# Mutating a minibinder against a Rotaria PiggyBac-derived protein

The target was the PiggyBac transposable element-derived protein domain-containing protein from Rotaria sp. Silwood2.

Target sequence: MPKKPAKYGIKFWLLCDFDTRYVLALELYTGKIENVVQRNLSTNVVLRLIDQLPSNIQQGRNVTYDRYFTDFNLTQALLECKMTSLGVVDHKRSFVPIELKVVRSDLYSSWFYFNGSNVILSYQAKKKKLPIILLSTSHELPEIFDDDKKLPTMIHDYNQT

Starting binder sequence: MEELKKKLREIAKKKGYKIVFPSPYTAIIYEKKGDKWEPLINIVWQKEESKSVLKRIEKYLRR

This is the structural model for those sequences.
């Protein structure tokens, strides 16, 4: 899972193996290109980190990332590398339908939006708070646990990383 | 499509759920809580993906 650099000392972008916590790839954080505002900087970081891995290591793997990295175009680029992904989505992102972004009165309610290989989940985890939004290409079904919170498997899987 | 939706309603009923289709590209799965049906899962999809999504819903319900 790629992570934002630490605030102390020299900063790196890291790609880590979930099970072993071993650093699989890293890239020195150099900041933004001077006087140029560029889109896709976070996407390019993820793709460069992935590119450090042999293709046989890439195939079939799932990449989990936080809100900074999650992007619809990134999921498509990763699928071309035969990789799936799961990430938290900033509620301001335009690719998320408006209906999934609004605060809902039905606590623990789930909305699933299907768009090709992508599934967008909106889960009302807390009253009067913005819902949690996830984007995944590794989940195919609108699956929830049979528990008190009706927890979506997408959230459970994200939390395990 | 109407044949697959009819099938989904029957499968859901056998599993203790109710599924309704408020529009051609939305579905709501309800569970029974006492004497009332409460919404459990809301599903929305792109219009052109209806067959694929309905098959995914079937796969979910049969689990």
């Amino acid at each position: 899972m790629p992570k934002k650099p630490a605030k102390y000392g020299i900063k790196f972008w890291l790609l880590c193996d979930f099970d072993t916590r071993y650093v699989l790839a890293l890239e020195l954080y150099t900041g933004k290109i001077e006087n140029v505002v560029q889109r896709n900087l976070s996407t390019n970081v993820v793709l460069r980190l992935i590119d450090q891995l042999p293709s046989n290591i890439q195939q079939g793997r799932n990449v989990t990332y936080d809100r900074y990295f999650t992007d619809f175009n990134l999921t498509q680029a990763l699928l071309e590398c035969k990789m799936t992904s799961l990430g938290v989505v900033d509620h301001k992102r335009s690719f998320v339908p408006i209906e999934l972004k609004v605060v809902r009165s039905d606590l623990y309610s789930s909305w699933f939006y299907f768009n090709g290989s992508n599934v967008i989940l909106s889960y009302q985890a807390k009253k009067k708070k913005l819902p949690i939004i996830l984007l995944s290409t590794s989940h195919e079904l609108p699956e929830i646990f049979d528990d008190d919170k009706k927890l979506p498997t997408m959230i459970h899987d994200y939390n395990q990383t | 499509m109407e044949e697959l939706k009819k099938k989904l309603r029957e499968i859901a009923k056998k599993k203790g759920y109710k599924i309704v289709f408020p529009s051609p590209y939305t579905a709501i799965i309800y569970e029974k809580k006492g004497d009332k049906w409460e919404p459990l899962i809301n599903i929305v999809w792109q219009k052109e993906e209806s067959k694929s999504v309905l098959k995914r819903i079937e796969k979910y319900l049969r689990r």

All structures and binding effects described here were computed predictions, not measurements.

## Round 1: R56W

R56W was predicted to make the binder stick much less tightly than the starting design, which served as the baseline. In the binder's second helix, R56 had rested against target F114 and hydrogen-bonded to the backbone of target G116. With tryptophan, no reliable bound arrangement emerged. A rigid ring probably could not replace a flexible side chain that offered both a greasy stem and a polar tip.

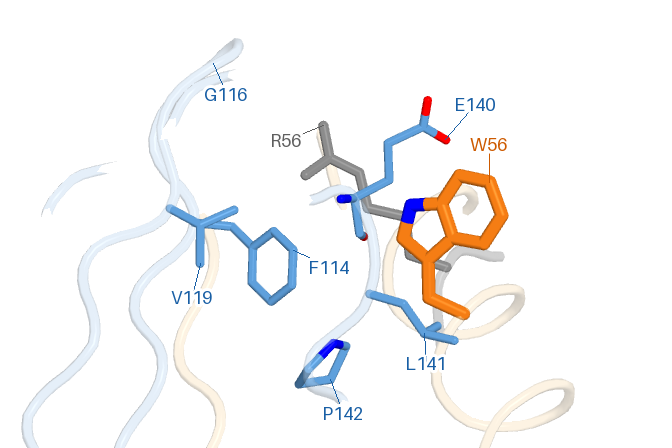
R56W near target F114, G116 and E140 to P142, with the old side chain in gray, the new one in orange and target residues in blue. The close-ups each come from a single predicted structure, whose polar contacts are dashed; only those that persist from model to model count as bonds in the text.

## Round 2: W45V

The predicted effect of W45V was unfavorable for binding. W45, in the binder's third strand, had only grazed target Y113 and F114, whereas valine settled against F114. New contacts appeared elsewhere, but binder Q46, E49 and V53 lost their packing against target Y113, N115 and F114, respectively. The tryptophan may have helped to position its neighbors.

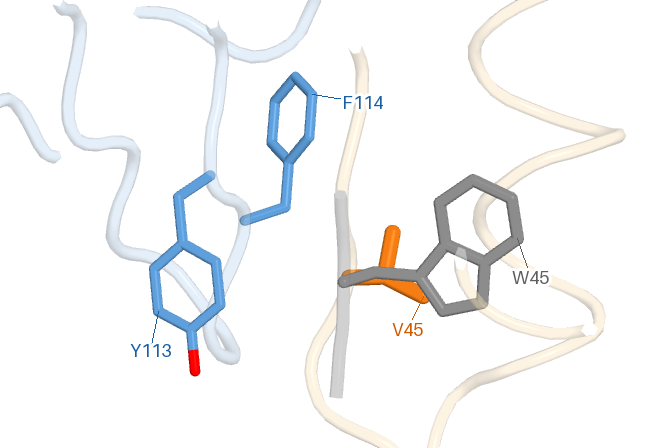
W45V beside target Y113 and F114.

## Round 3: Q46F

Q46F yielded a binder expected to grip less firmly than the baseline. In the loop after the third strand, Q46 had hydrogen-bonded to target Y113, lain against Y113 and N115, and paired its backbone with that of target F114. Phenylalanine kept only the N115 contact. The site seemed to suit a slender side chain capable of hydrogen bonding.

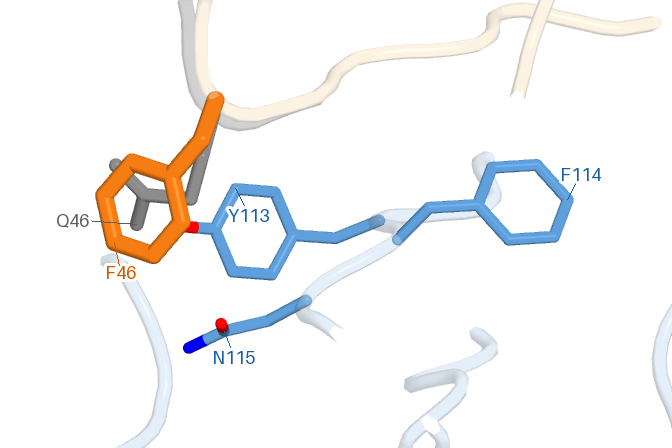
Q46F with target Y113, F114 and N115.

## Round 4: I41L

I41L made the binder hold less tightly in the prediction. From the third strand, I41 had nestled against target F112 and I144. Leucine kept these contacts and added target P142, so the contacts did not explain the decline. One possibility was that isoleucine, which branches close to the backbone, supported the strand conformation better.

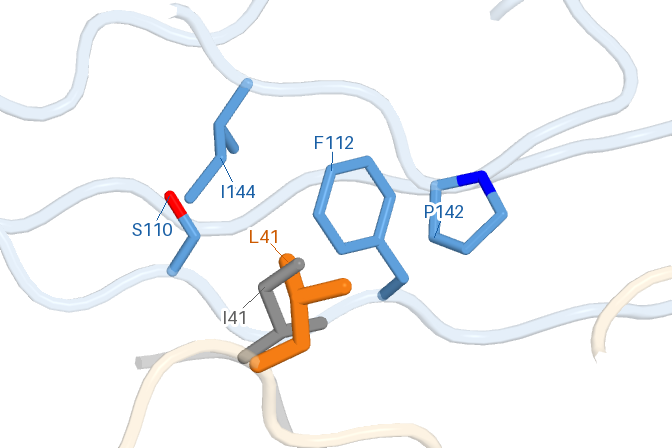
I41L among target S110, F112, P142 and I144.

## Round 5: N42Y

The computed effect of N42Y on binding was about neutral. Binder N42, in the third strand, had formed backbone hydrogen bonds with target S110 and F112 and leaned on target W111. Tyrosine preserved these and exchanged a side-chain hydrogen bond to the S110 backbone for one to target D106. The backbone pairing apparently mattered more than the side chain. N42 stayed in the baseline.

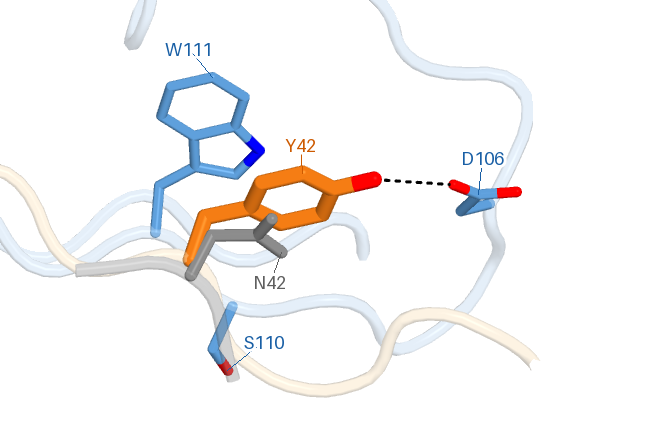
N42Y near target D106, S110 and W111.

## Round 6: V44L

V44L gave a binder predicted to grip more firmly, and it became the new baseline. V44, in the third strand, had touched target W111 and Y113 while pairing its backbone with target F112 and F114. Leucine kept the pairing and W111, but reached target E99 in place of Y113. Binder R56 also gained a hydrogen bond to the backbone of target E140. The longer aliphatic side chain plausibly filled the space between the target's strand and nearby helix better.

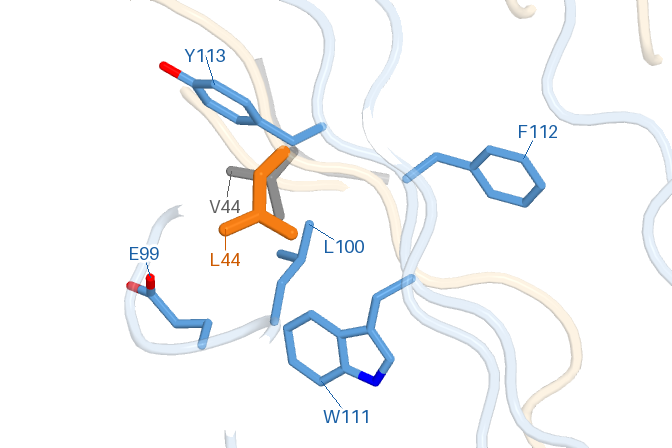
V44L among target E99, L100, W111, F112 and Y113.

## Round 7: N42R

With N42R, the binder was predicted to stick about as tightly as the V44L baseline. Like asparagine, arginine maintained the backbone pairing with target S110 and F112 and the contact with target W111. Binder L44 and Q46 lost touch with target E99 and N115, respectively, at no evident cost. Position 42 again looked tolerant, and the mutation was not kept.

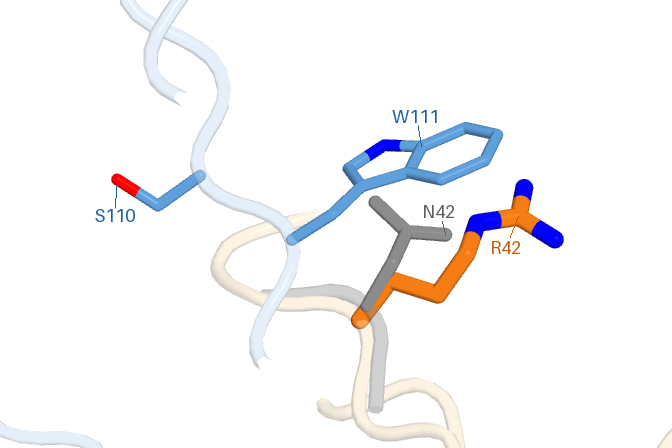
N42R beside target S110 and W111.

## Round 8: K59R

K59R was roughly neutral for predicted binding. In the binder's second helix, lysine and arginine each formed a salt bridge with target E140 and lay against target L141. Either long, positively charged side chain seemed adequate, and K59 was retained.

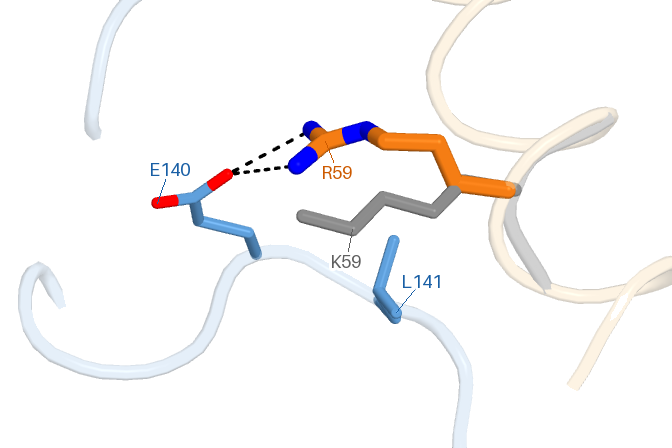
K59R beside target E140 and L141.

## Round 9: L44R

L44R produced a binder expected to grip far less firmly than the baseline. L44 had contacted target E99 and W111 from within the paired strand, but the arginine variant could not be placed on the target with confidence. Although the acidic E99 was close, the surroundings were largely hydrophobic, and partly burying a charge there was probably costly.

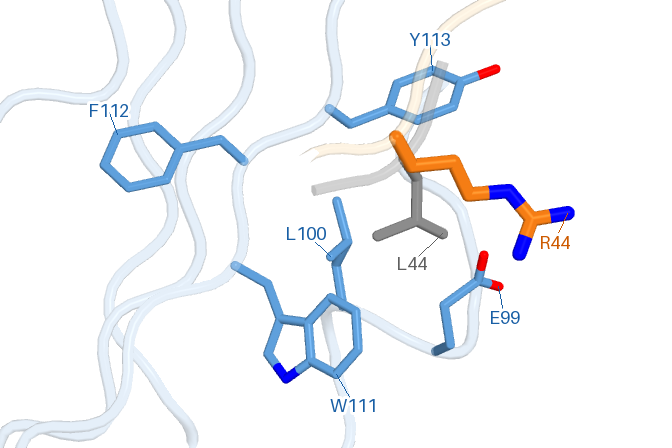
L44R among target E99, L100, W111, F112 and Y113.

## Round 10: I43F

I43F was predicted to loosen the binder's hold sharply. In the third strand, phenylalanine touched target F114 and P142 just as isoleucine had. Binder L44 even gained contacts with target P97 and Y113, while binder Q46 lost target N115. These shifts did not account for so large a drop, though the ring may have been too bulky to sit comfortably here.

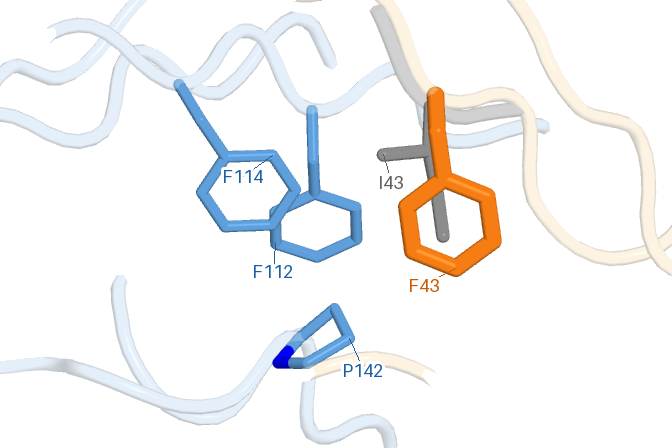
I43F near target F112, F114 and P142.

## Round 11: L44Y

The modelled effect of L44Y was unfavorable for binding. Tyrosine preserved the binder's backbone pairing and its contact with target W111, but touched target Y113 instead of E99. Binder R56 lost its hydrogen bond to the target E140 backbone. Taken with valine and arginine, this suggested that position 44 preferred a medium-sized aliphatic side chain.

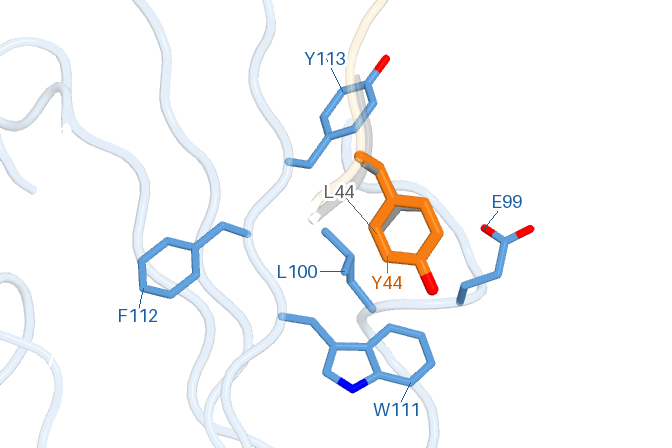
L44Y among target E99, L100, W111, F112 and Y113.

## Round 12: L40Y

L40Y left the binder with a weaker predicted grip than the baseline. In the binder's third strand, leucine and tyrosine both rested against target I144 and K150, so the contacts offered no explanation. The larger, flatter ring may simply have fitted that surface less well.

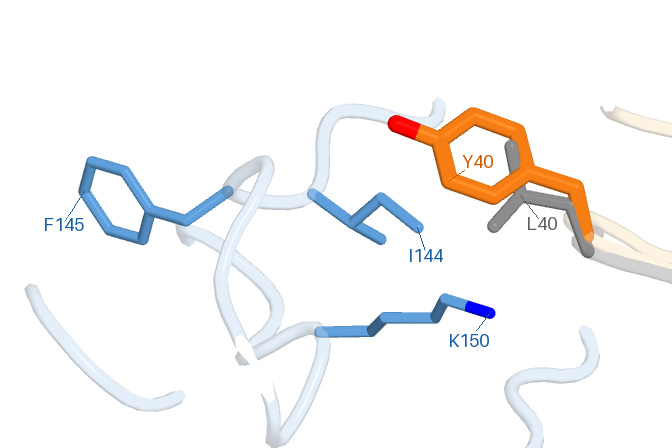
L40Y near target I144, F145 and K150.

## Round 13: E31P

E31P was predicted to make the binder stick less tightly. E31, in the binder's second strand, had formed a salt bridge with target K150 while sitting near the like-charged target D146. Proline made no lasting contact, and binder Q46 and E49 both slipped off target N115. The lost charge pair could have been responsible, as could proline's tendency to disrupt a strand.

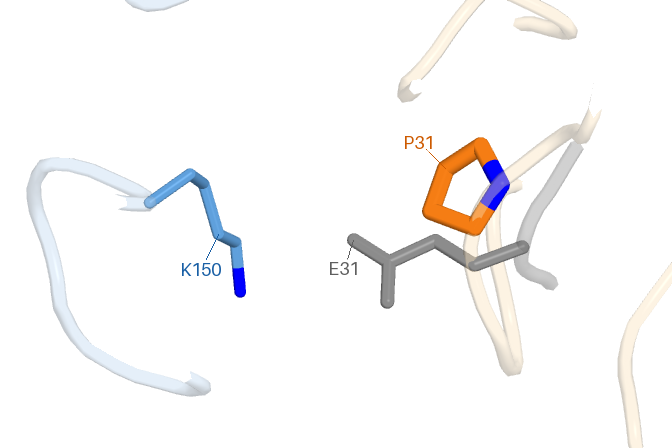
E31P beside target K150.

## Round 14: Q46Y

The computed effect of Q46Y was strongly unfavorable for binding. The binder's loop glutamine had hydrogen-bonded to target Y113 and lain against Y113 and N115. With tyrosine, no dependable complex was found. Since phenylalanine had also fared poorly, aromatic bulk was a likely problem, and adding a hydroxyl did not remedy it.

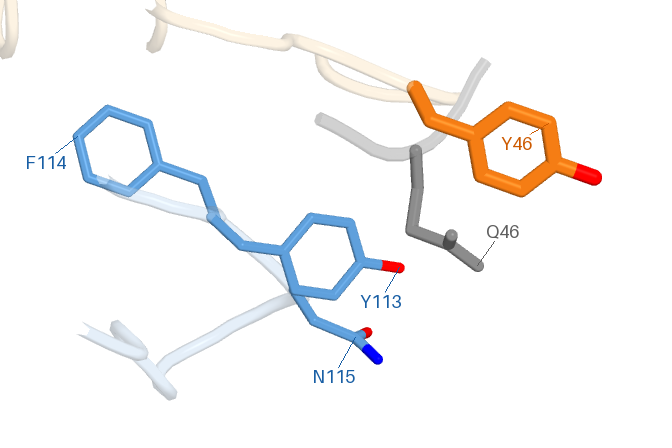
Q46Y laid onto the earlier design's pose, with target Y113, F114 and N115.

## Round 15: I41G

I41G yielded a binder expected to grip much less firmly. In this baseline, binder I41 had sat against target F112, P142 and I144, whereas the glycine variant had no trustworthy bound position. Removing the side chain probably uncovered this hydrophobic patch and made the strand more flexible. Together with the leucine result, this pointed to a need for both bulk and isoleucine's shape.

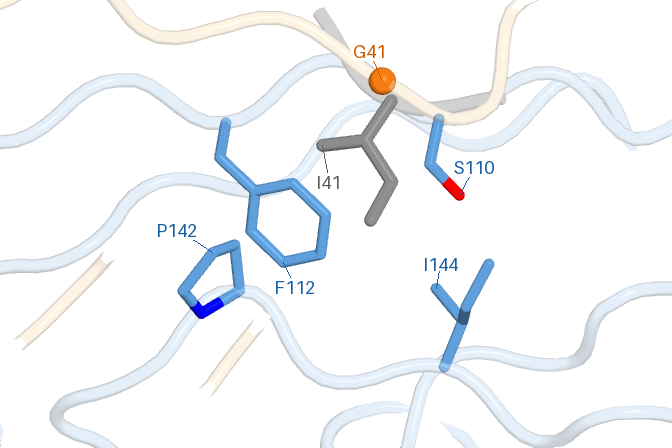
I41G laid onto the earlier design's pose, with target S110, F112, P142 and I144.

## Round 16: R56W

R56W, now made on the V44L baseline, was predicted to weaken the hold greatly. This time a complex could be modelled. Tryptophan lay against target F114, L141 and P142, but lacked arginine's hydrogen bonds to the backbones of target G116 and E140. Binder L40 and I43 also lost contact with target I144 and P142, respectively. Hydrophobic contact apparently could not replace those polar links, and the ring may have crowded its neighbors.

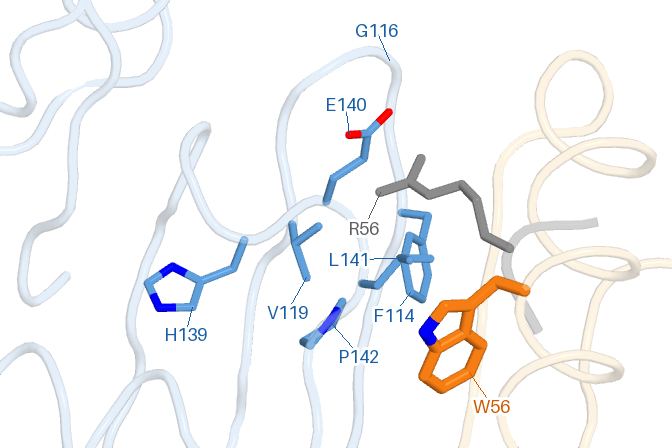
R56W among target F114, G116, V119 and H139 to P142.

## Round 17: E49N

E49N had an essentially neutral effect on predicted binding. In the loop before the binder's second helix, asparagine kept the hydrogen bond to the target G116 backbone but no longer rested on target N115. Neither that contact nor the negative charge appeared essential. E49 remained in the baseline.

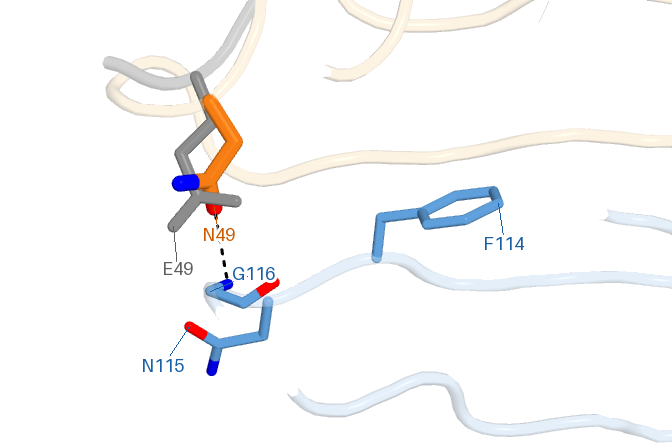
E49N near target F114, N115 and G116.

## Round 18: V53S

V53S gave a firmer predicted grip and joined V44L in the baseline. In the binder's second helix, V53 had pressed against target F114, which serine only brushed. Binder W45 now met F114, and binder L44 shifted from target W111 to P97 and Y113. Binder I43 lost target P142, and binder E49 lost target N115. The smaller side chain may have let the interface settle differently, though these mixed changes did not establish a cause.

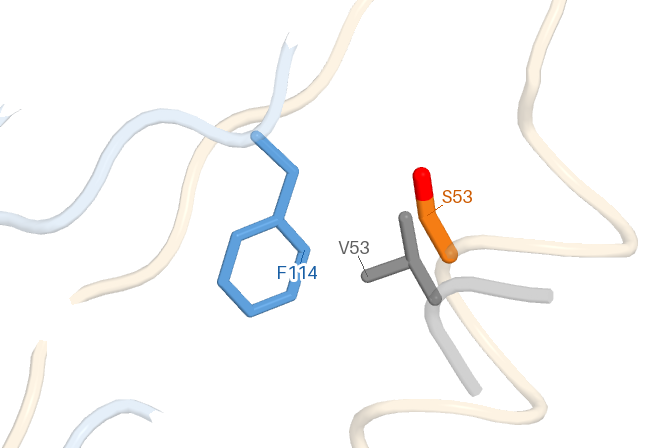
V53S beside target F114.

## Round 19: N42P

N42P was predicted to make the binder stick less tightly than the V44L/V53S baseline. Proline kept the contact with target W111 and the backbone bond to target F112, but lost all hydrogen bonding to target S110. Unlike asparagine, tyrosine and arginine, proline has no backbone NH to donate, which probably broke the strand pairing at this point. N42 was kept.

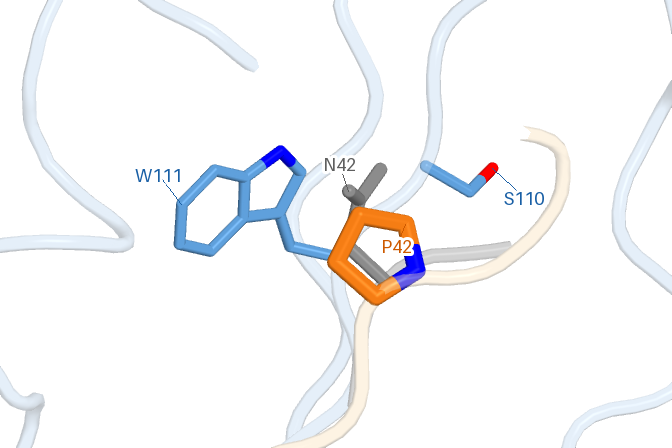
N42P beside target S110 and W111.

## The final design and what the target wants

The best design carried V44L/V53S. Its predicted binding was far better than that of the starting design, and its interface was modelled with confidence.

Final binder sequence: MEELKKKLREIAKKKGYKIVFPSPYTAIIYEKKGDKWEPLINILWQKEESKSSLKRIEKYLRR

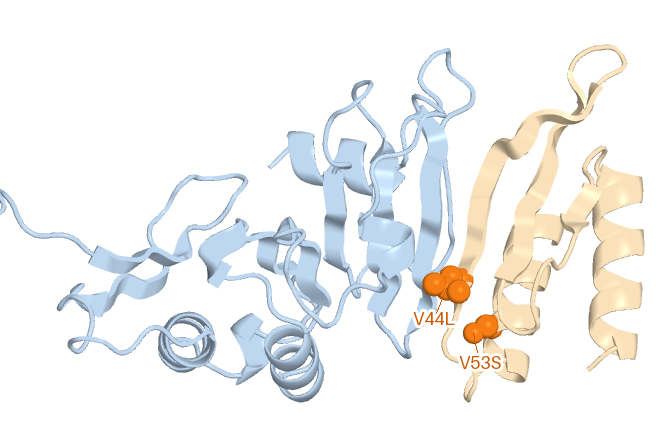
The whole final complex, with the target in pale blue, the binder in pale orange and the side chains that differ from the start as orange spheres.

The predictions favored a binder strand paired with target S110 to F114 through the backbones of binder positions 42 and 44. Position 42 accepted asparagine, tyrosine or arginine, but not proline. Along this strand, the preferred side chains were aliphatic and closely fitted: L40 against target I144 and K150, I41 against target F112 and I144, I43 against target F114, and L44 against target P97, E99 and Y113. Tryptophan did better than valine at binder position 45.

Around the strand, the predictions favored polar side chains: Q46 beside target Y113 and N115, R56 bonding to the target G116 and E140 backbones, and E31 opposite target K150. Lysine or arginine served at binder position 59, facing target E140, and glutamate or asparagine served at 49. The smaller serine outdid valine at 53.

The changes to avoid, according to the predictions, were aromatic rings at binder positions 40, 43, 44, 46 and 56, arginine at 44, glycine or leucine at 41, and proline at 31 or 42.